# Reading the pentapeptide repeat protein through its binder's helix and N-terminal loop

Target, a pentapeptide repeat-containing protein from Micrococcales (possibly one domain of it): MTSAYNGATLRRVDFSRAALASVAGPRLLRLDRCTFAGADLRHATLDGWRFKLCDLTGANLRGASLRGASFAGCDLTGADLRDTDLTDVWFGSVGVRRGATATRLDGVLCDAGVSLELS

Starting binder, a 71-residue minibinder: MIRWLPGADPIEMLLAMIRIAEVEERASDEDRAELDRLVSERYREASAAGDGQGYLRFLREQAERFERRIA

## The site and the starting interface

Every structure and every outcome described here is computed by a prediction model; none has been measured in the laboratory.

What does the binder face? The target offers a mostly nonpolar surface. Tyr5, Leu10, Pro26 and Leu29 form one greasy patch; Phe15, Ala18 and Leu20 form another on nearby loops. Between the nonpolar residues lie polar features, notably Asp14 and Arg11.

How does the starting design meet it? The binder's N-terminal loop lies along the target's Asp14 and Phe15, with Trp4 as its largest side chain. Its first helix then crosses the site, presenting Leu14, Leu15, Met17, Ile18, Ala21, Glu22 and Glu25. This design is the first baseline.

## Along the helix: Ile18, Ala21 and Glu25

What happens when the helix's central isoleucine becomes aromatic? The candidate carries p.Ile18Phe. In the baseline, binder Ile18 nestles among target Tyr5, Leu10, Pro26 and Leu29.

Prediction: the modelled interface deteriorates greatly, and the baseline stands. The model gives no reliable placement for Phe18, so its contacts cannot be read. Phenylalanine's bulk may suit this enclosed spot poorly.

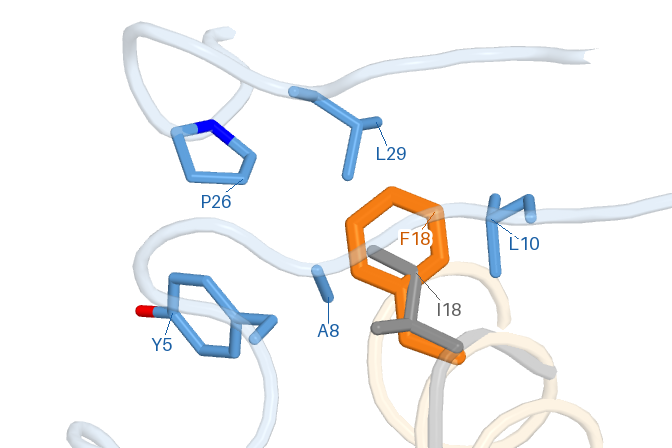
p.Ile18Phe with target Tyr5, Ala8, Leu10, Pro26 and Leu29; the old side chain is gray, the new one orange and the target's residues blue. These views use one predicted model apiece and draw its polar contacts as dashes; the text goes by what most predictions agree on, which may be fewer bonds.

Does a small residue on the helix matter? The edit is p.Ala21Gly, which removes a single methyl group. Binder Ala21 rests against target Leu10.

Prediction: the candidate comes out far behind, and the baseline is kept. Gly21 has no dependable modelled contacts. A likely reason is that glycine gives up the nonpolar methyl facing Leu10.

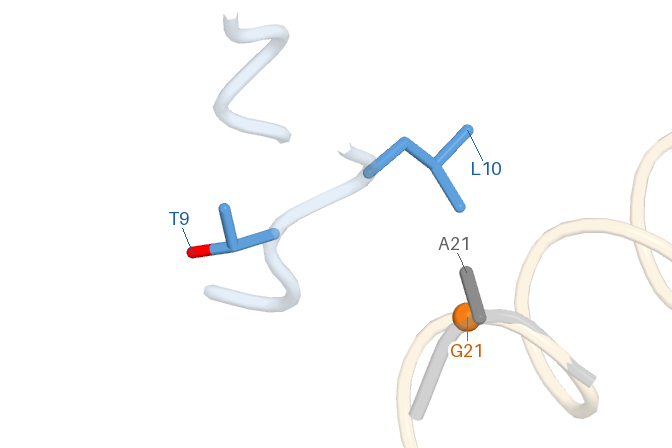
p.Ala21Gly beside target Thr9 and Leu10.

Can an aromatic ring replace a charge farther along the helix? The edit is p.Glu25Phe. Binder Glu25 lies against target Arg11 and forms a salt bridge with it.

Prediction: binding is strongly reduced, so Glu25 stays in the baseline. The pose around Phe25 is too uncertain to interpret. Phenylalanine has no negative charge to pair with Arg11, which plausibly explains the loss.

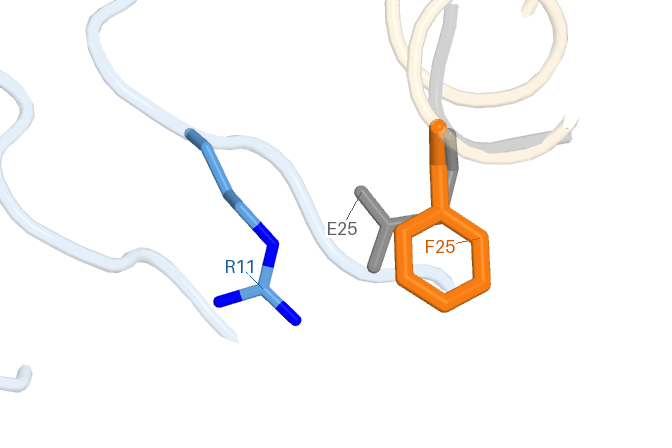
p.Glu25Phe, laid onto the earlier design's pose, with target Arg11.

## Leu14, Trp4 and Glu22

Would a larger side chain near the start of the helix help? The edit is p.Leu14Trp. Binder Leu14 touches the ring of target Phe15.

Prediction: this candidate falls behind the baseline, which remains unchanged. Trp14 is not placed with confidence. Its size is a possible cause, since tryptophan needs much more room than leucine.

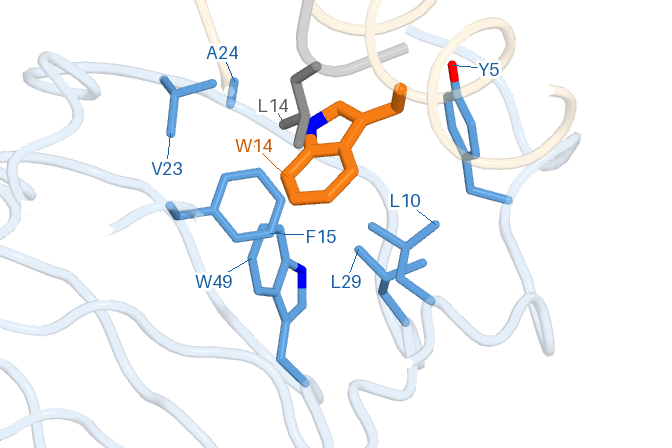
p.Leu14Trp with target Tyr5, Leu10, Phe15, Val23, Ala24, Leu29 and Trp49.

What if the loop tryptophan shrinks while a distant alanine grows? The candidate combines p.Trp4Phe + p.Ala27Leu. Binder Trp4 covers target Phe15, Ala18 and Leu20, and its backbone hydrogen-bonds with the backbone of Asp14. Binder Ala27 has no steady target contact.

Prediction: the modelled interface is much worse, and neither edit is carried forward. No trustworthy contacts emerge for Phe4 or Leu27. The smaller ring at position 4 may cover less surface, but this pair cannot divide the blame.

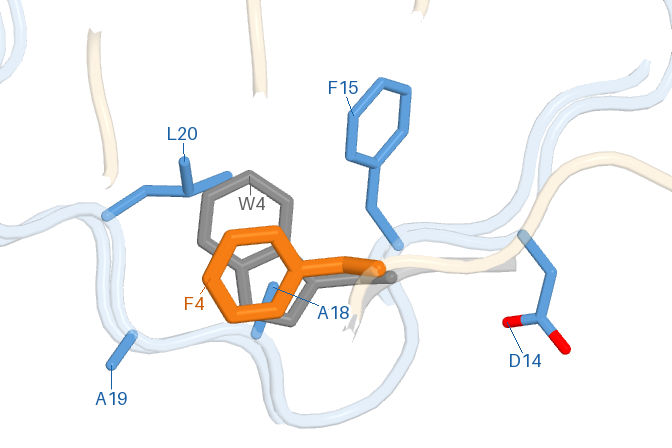
p.Trp4Phe, laid onto the earlier design's pose, with target Asp14, Phe15, Ala18, Ala19 and Leu20.

Can proline stand in the middle of the helix? The edit is p.Glu22Pro. Binder Glu22 touches target Ala8, and its side chain hydrogen-bonds to the backbone of Thr9.

Prediction: binding drops sharply, and the baseline holds. Contacts for Pro22 remain unresolved. Proline disrupts helices and cannot supply glutamate's side-chain hydrogen bond, so either effect could contribute.

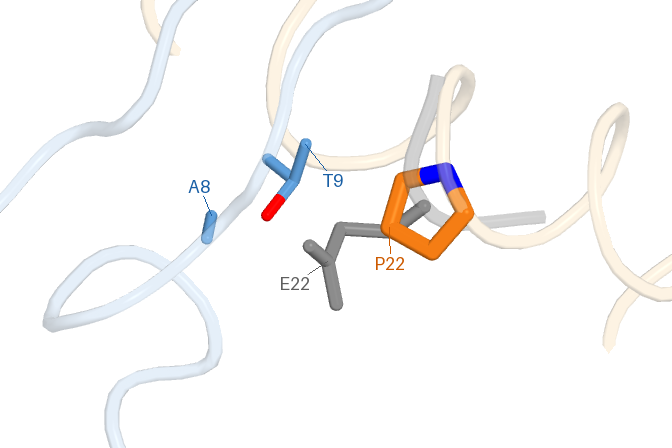
p.Glu22Pro with target Ala8 and Thr9.

What does the tryptophan-to-phenylalanine edit do by itself? This candidate has only p.Trp4Phe, again replacing the residue that covers target Phe15, Ala18 and Leu20 and hydrogen-bonds through its backbone with Asp14.

Prediction: the candidate ranks behind the baseline, though not by the wide margin seen when Ala27 also changed. Trp4 is retained. Phe4's pose is uncertain; its smaller aromatic surface is a reasonable explanation.

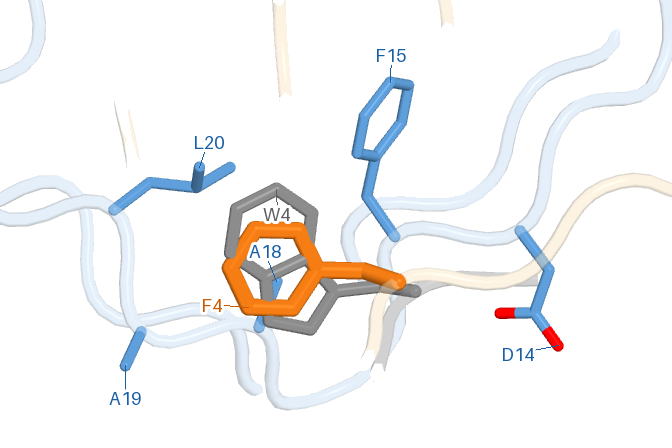
p.Trp4Phe with target Asp14, Phe15, Ala18, Ala19 and Leu20.

What if a helix leucine is trimmed at the same time? The candidate is p.Trp4Phe + p.Leu15Ala. Besides Trp4's contacts with Phe15, Ala18, Leu20 and the Asp14 backbone, the baseline has binder Leu15 against target Thr2 and Tyr5.

Prediction: the interface deteriorates heavily, and both original residues stay. Neither replacement has a firm modelled position. Both edits remove nonpolar surface, which may explain the result, but Leu15Ala is not tested alone.

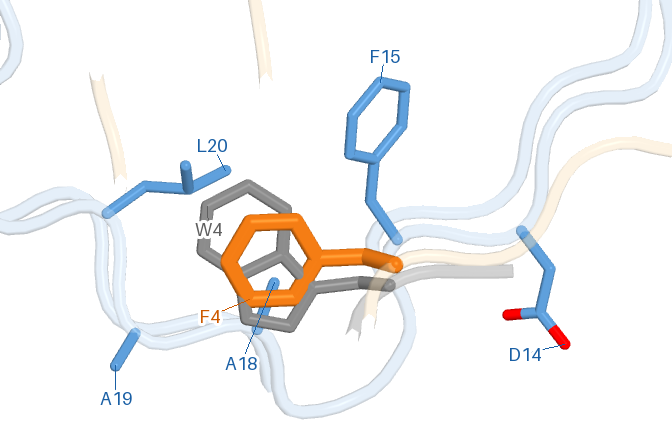
p.Trp4Phe, from the candidate that also carries p.Leu15Ala, with target Asp14, Phe15, Ala18, Ala19 and Leu20.

Does position 14 accept a charge? The edit is p.Leu14Asp, replacing the leucine that meets target Phe15.

Prediction: the candidate lands far behind, and Leu14 remains. The model does not settle Asp14 of the binder into a dependable pose. A charged side chain is a poor match for Phe15's nonpolar ring.

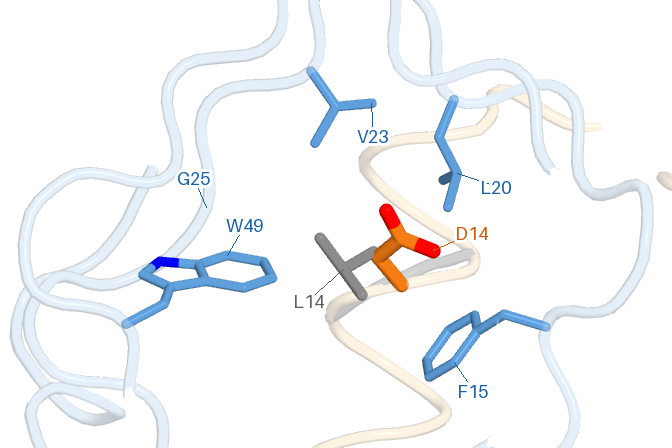
p.Leu14Asp, laid onto the earlier design's pose, with target Phe15, Leu20, Val23, Gly25 and Trp49.

## The helix face: Ile18, Glu22 and Met17

Could a polar side chain serve at position 18? The edit is p.Ile18Gln, in place of the isoleucine set among target Tyr5, Leu10, Pro26 and Leu29.

Prediction: predicted binding is greatly reduced, leaving the baseline as it was. Gln18 has no reliable contacts to report. Burying its polar amide among nonpolar neighbours is probably costly.

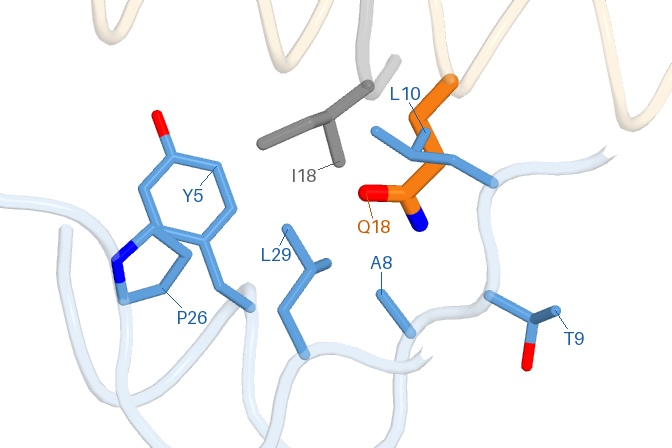
p.Ile18Gln with target Tyr5, Ala8, Thr9, Leu10, Pro26 and Leu29.

Can a shorter polar residue take over from Glu22? The edit is p.Glu22Asn. The glutamate touches target Ala8 and hydrogen-bonds through its side chain to the Thr9 backbone.

Prediction: the candidate is far behind, and Glu22 stays for now. Asn22's position is unclear. Asparagine is shorter than glutamate, so it may not reach the same partners.

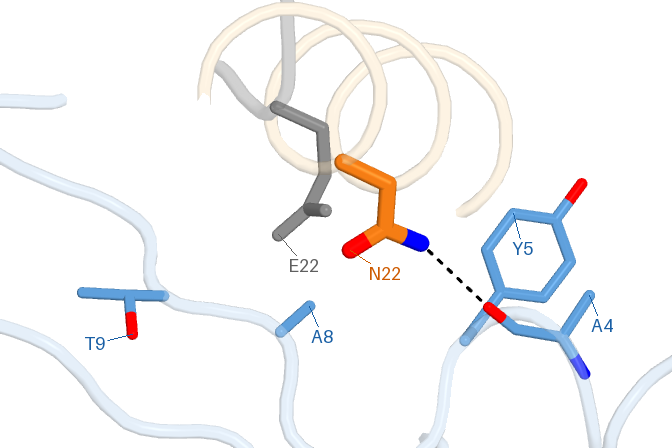
p.Glu22Asn with target Ala4, Tyr5, Ala8 and Thr9.

What follows from an aromatic at position 17 plus a proline in the loop after the helix? The candidate is p.Met17Phe + p.Ser28Pro. Binder Met17 contacts target Phe15; Ser28 makes no steady contact.

Prediction: the candidate comes out ahead and becomes the baseline, carrying both edits. Phe17 touches target Val13 as well as Phe15, while Leu15 loses Thr2 and Pro28 still touches nothing steadily. The broader aromatic contact may help, but the gain cannot be assigned to either edit.

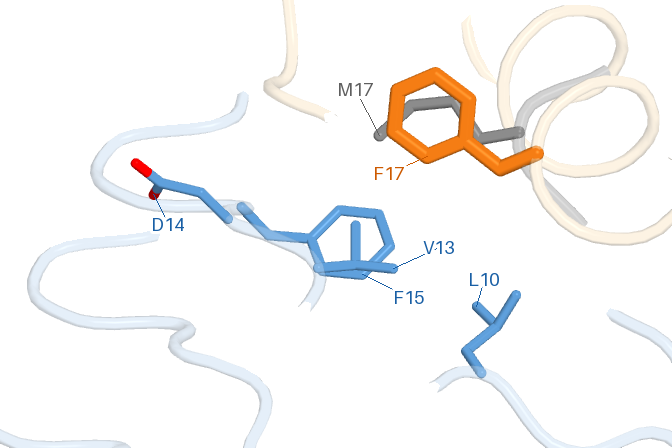
p.Met17Phe, from the candidate that also carries p.Ser28Pro, with target Leu10, Val13, Asp14 and Phe15.

With Phe17 and Pro28 in place, what does a long nonpolar side chain do at position 22? The edit is p.Glu22Met. In this baseline, Glu22 has only slight contact with target Tyr5 and Ala8.

Prediction: the modelled interface improves, and Met22 joins the baseline. Met22 now lies firmly against Tyr5 and Ala8, although Glu25 loses its salt bridge with Arg11. Methionine's nonpolar character plausibly suits these neighbours better than glutamate's charge.

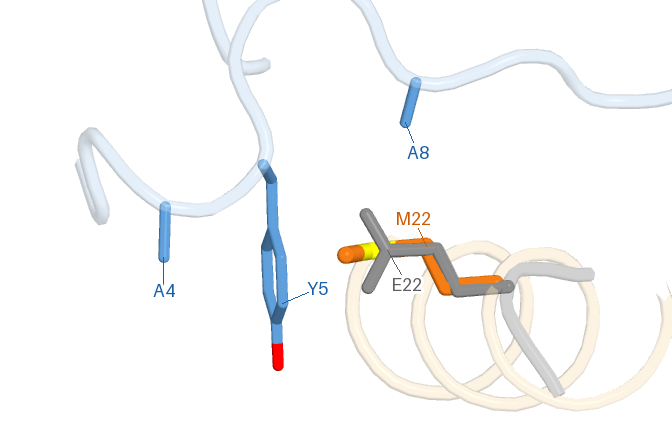
p.Glu22Met with target Ala4, Tyr5 and Ala8.

## The N-terminal loop and the helix beside it

Can tyrosine do the work of Trp4? The edit is p.Trp4Tyr. Trp4 still covers target Phe15, Ala18 and Leu20, with its backbone hydrogen bond to Asp14.

Prediction: the candidate trails the baseline, so Trp4 is kept. Tyr4 retains the backbone bond, Phe15 and Ala18 but loses Leu20. Elsewhere, Ile2 loses Val13 and Leu15 gains Met1. Tyrosine's smaller ring system may explain the lost coverage.

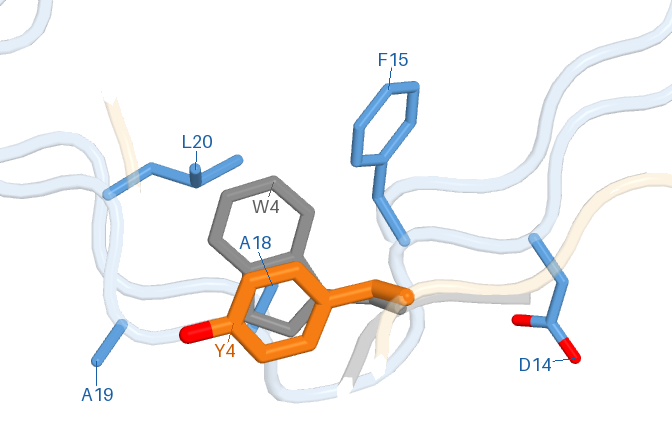
p.Trp4Tyr with target Asp14, Phe15, Ala18, Ala19 and Leu20.

What if position 4 shrinks and position 22 becomes charged? The candidate is p.Trp4Phe + p.Met22Asp. Trp4 has its contacts with Phe15, Ala18, Leu20 and the Asp14 backbone; Met22 lies on target Tyr5 and Ala8.

Prediction: the interface becomes much worse, and neither edit enters the baseline. Phe4 and Asp22 lack dependable poses. Less aromatic surface and a charge in a nonpolar spot could both hurt, but their shares are unknown.

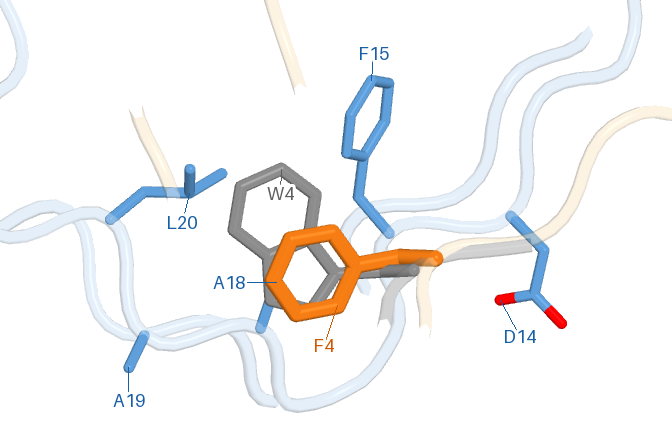
p.Trp4Phe, from the candidate that also carries p.Met22Asp, with target Asp14, Phe15, Ala18, Ala19 and Leu20.

Now that Pro28 and Met22 are present, what does restoring methionine at position 17 do? The edit is p.Phe17Met. Phe17 touches target Val13 and Phe15.

Prediction: the candidate moves far ahead and becomes the baseline, retaining Pro28 and Met22. Met17 touches only Phe15, but Leu15 gains Thr2 and Pro26, and Arg19 gains Tyr5; Ile18 loses Leu29. Methionine's flexibility may let the neighbouring residues settle better.

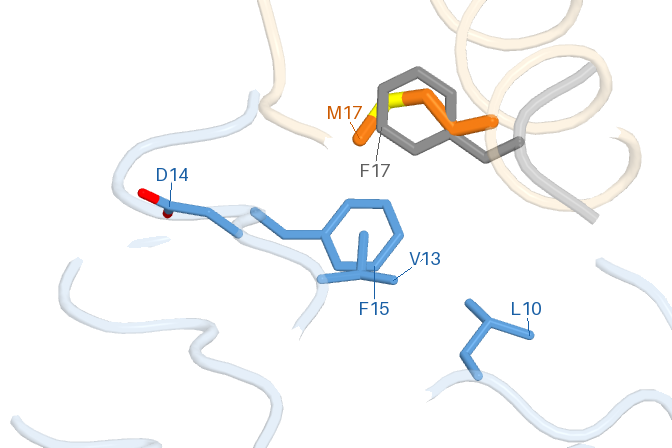
p.Phe17Met with target Leu10, Val13, Asp14 and Phe15.

## The finished design

Which design leads overall? It is this last baseline, which differs from the start by p.Glu22Met + p.Ser28Pro and is predicted to be far better. Its modelled interface is confident, and Glu25 again pairs with target Arg11.

Final binder: MIRWLPGADPIEMLLAMIRIAMVEERAPDEDRAELDRLVSERYREASAAGDGQGYLRFLREQAERFERRIA

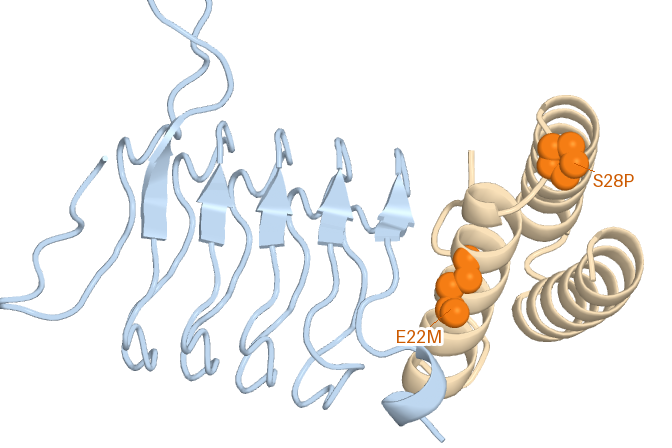
The whole final complex, with the target pale blue, the binder pale orange and the side chains that differ from the start as orange spheres.

## What this target wants from a binder

Which positions carry the interface, and what do they need? The predictions favor tryptophan at position 4, over target Phe15, Ala18 and Leu20: phenylalanine and tyrosine each fall behind when tried alone. Nearby, the backbones of Ile2 and Trp4 hydrogen-bond with Asp14.

On the helix, they favor leucine at 14 beside Phe15, isoleucine at 18 among Tyr5, Leu10 and Pro26, and alanine at 21 against Leu10. Large aromatics at 14 or 18, polar or charged replacements there, and glycine at 21 are best avoided. Leu15 also makes useful-looking contacts, though its own contribution is not isolated.

Position 22 favors methionine against Tyr5 and Ala8; proline and asparagine do badly in place of the original glutamate, while aspartate is tested only alongside a Trp4 edit. Position 25 favors glutamate, whose charge complements Arg11, though only phenylalanine is tried instead.

Position 17 favors methionine once Pro28 and Met22 are present. The earlier gain with Phe17 arrived together with Pro28, so it does not show that phenylalanine helps. Pro28 itself makes no steady contact, and its separate effect remains open.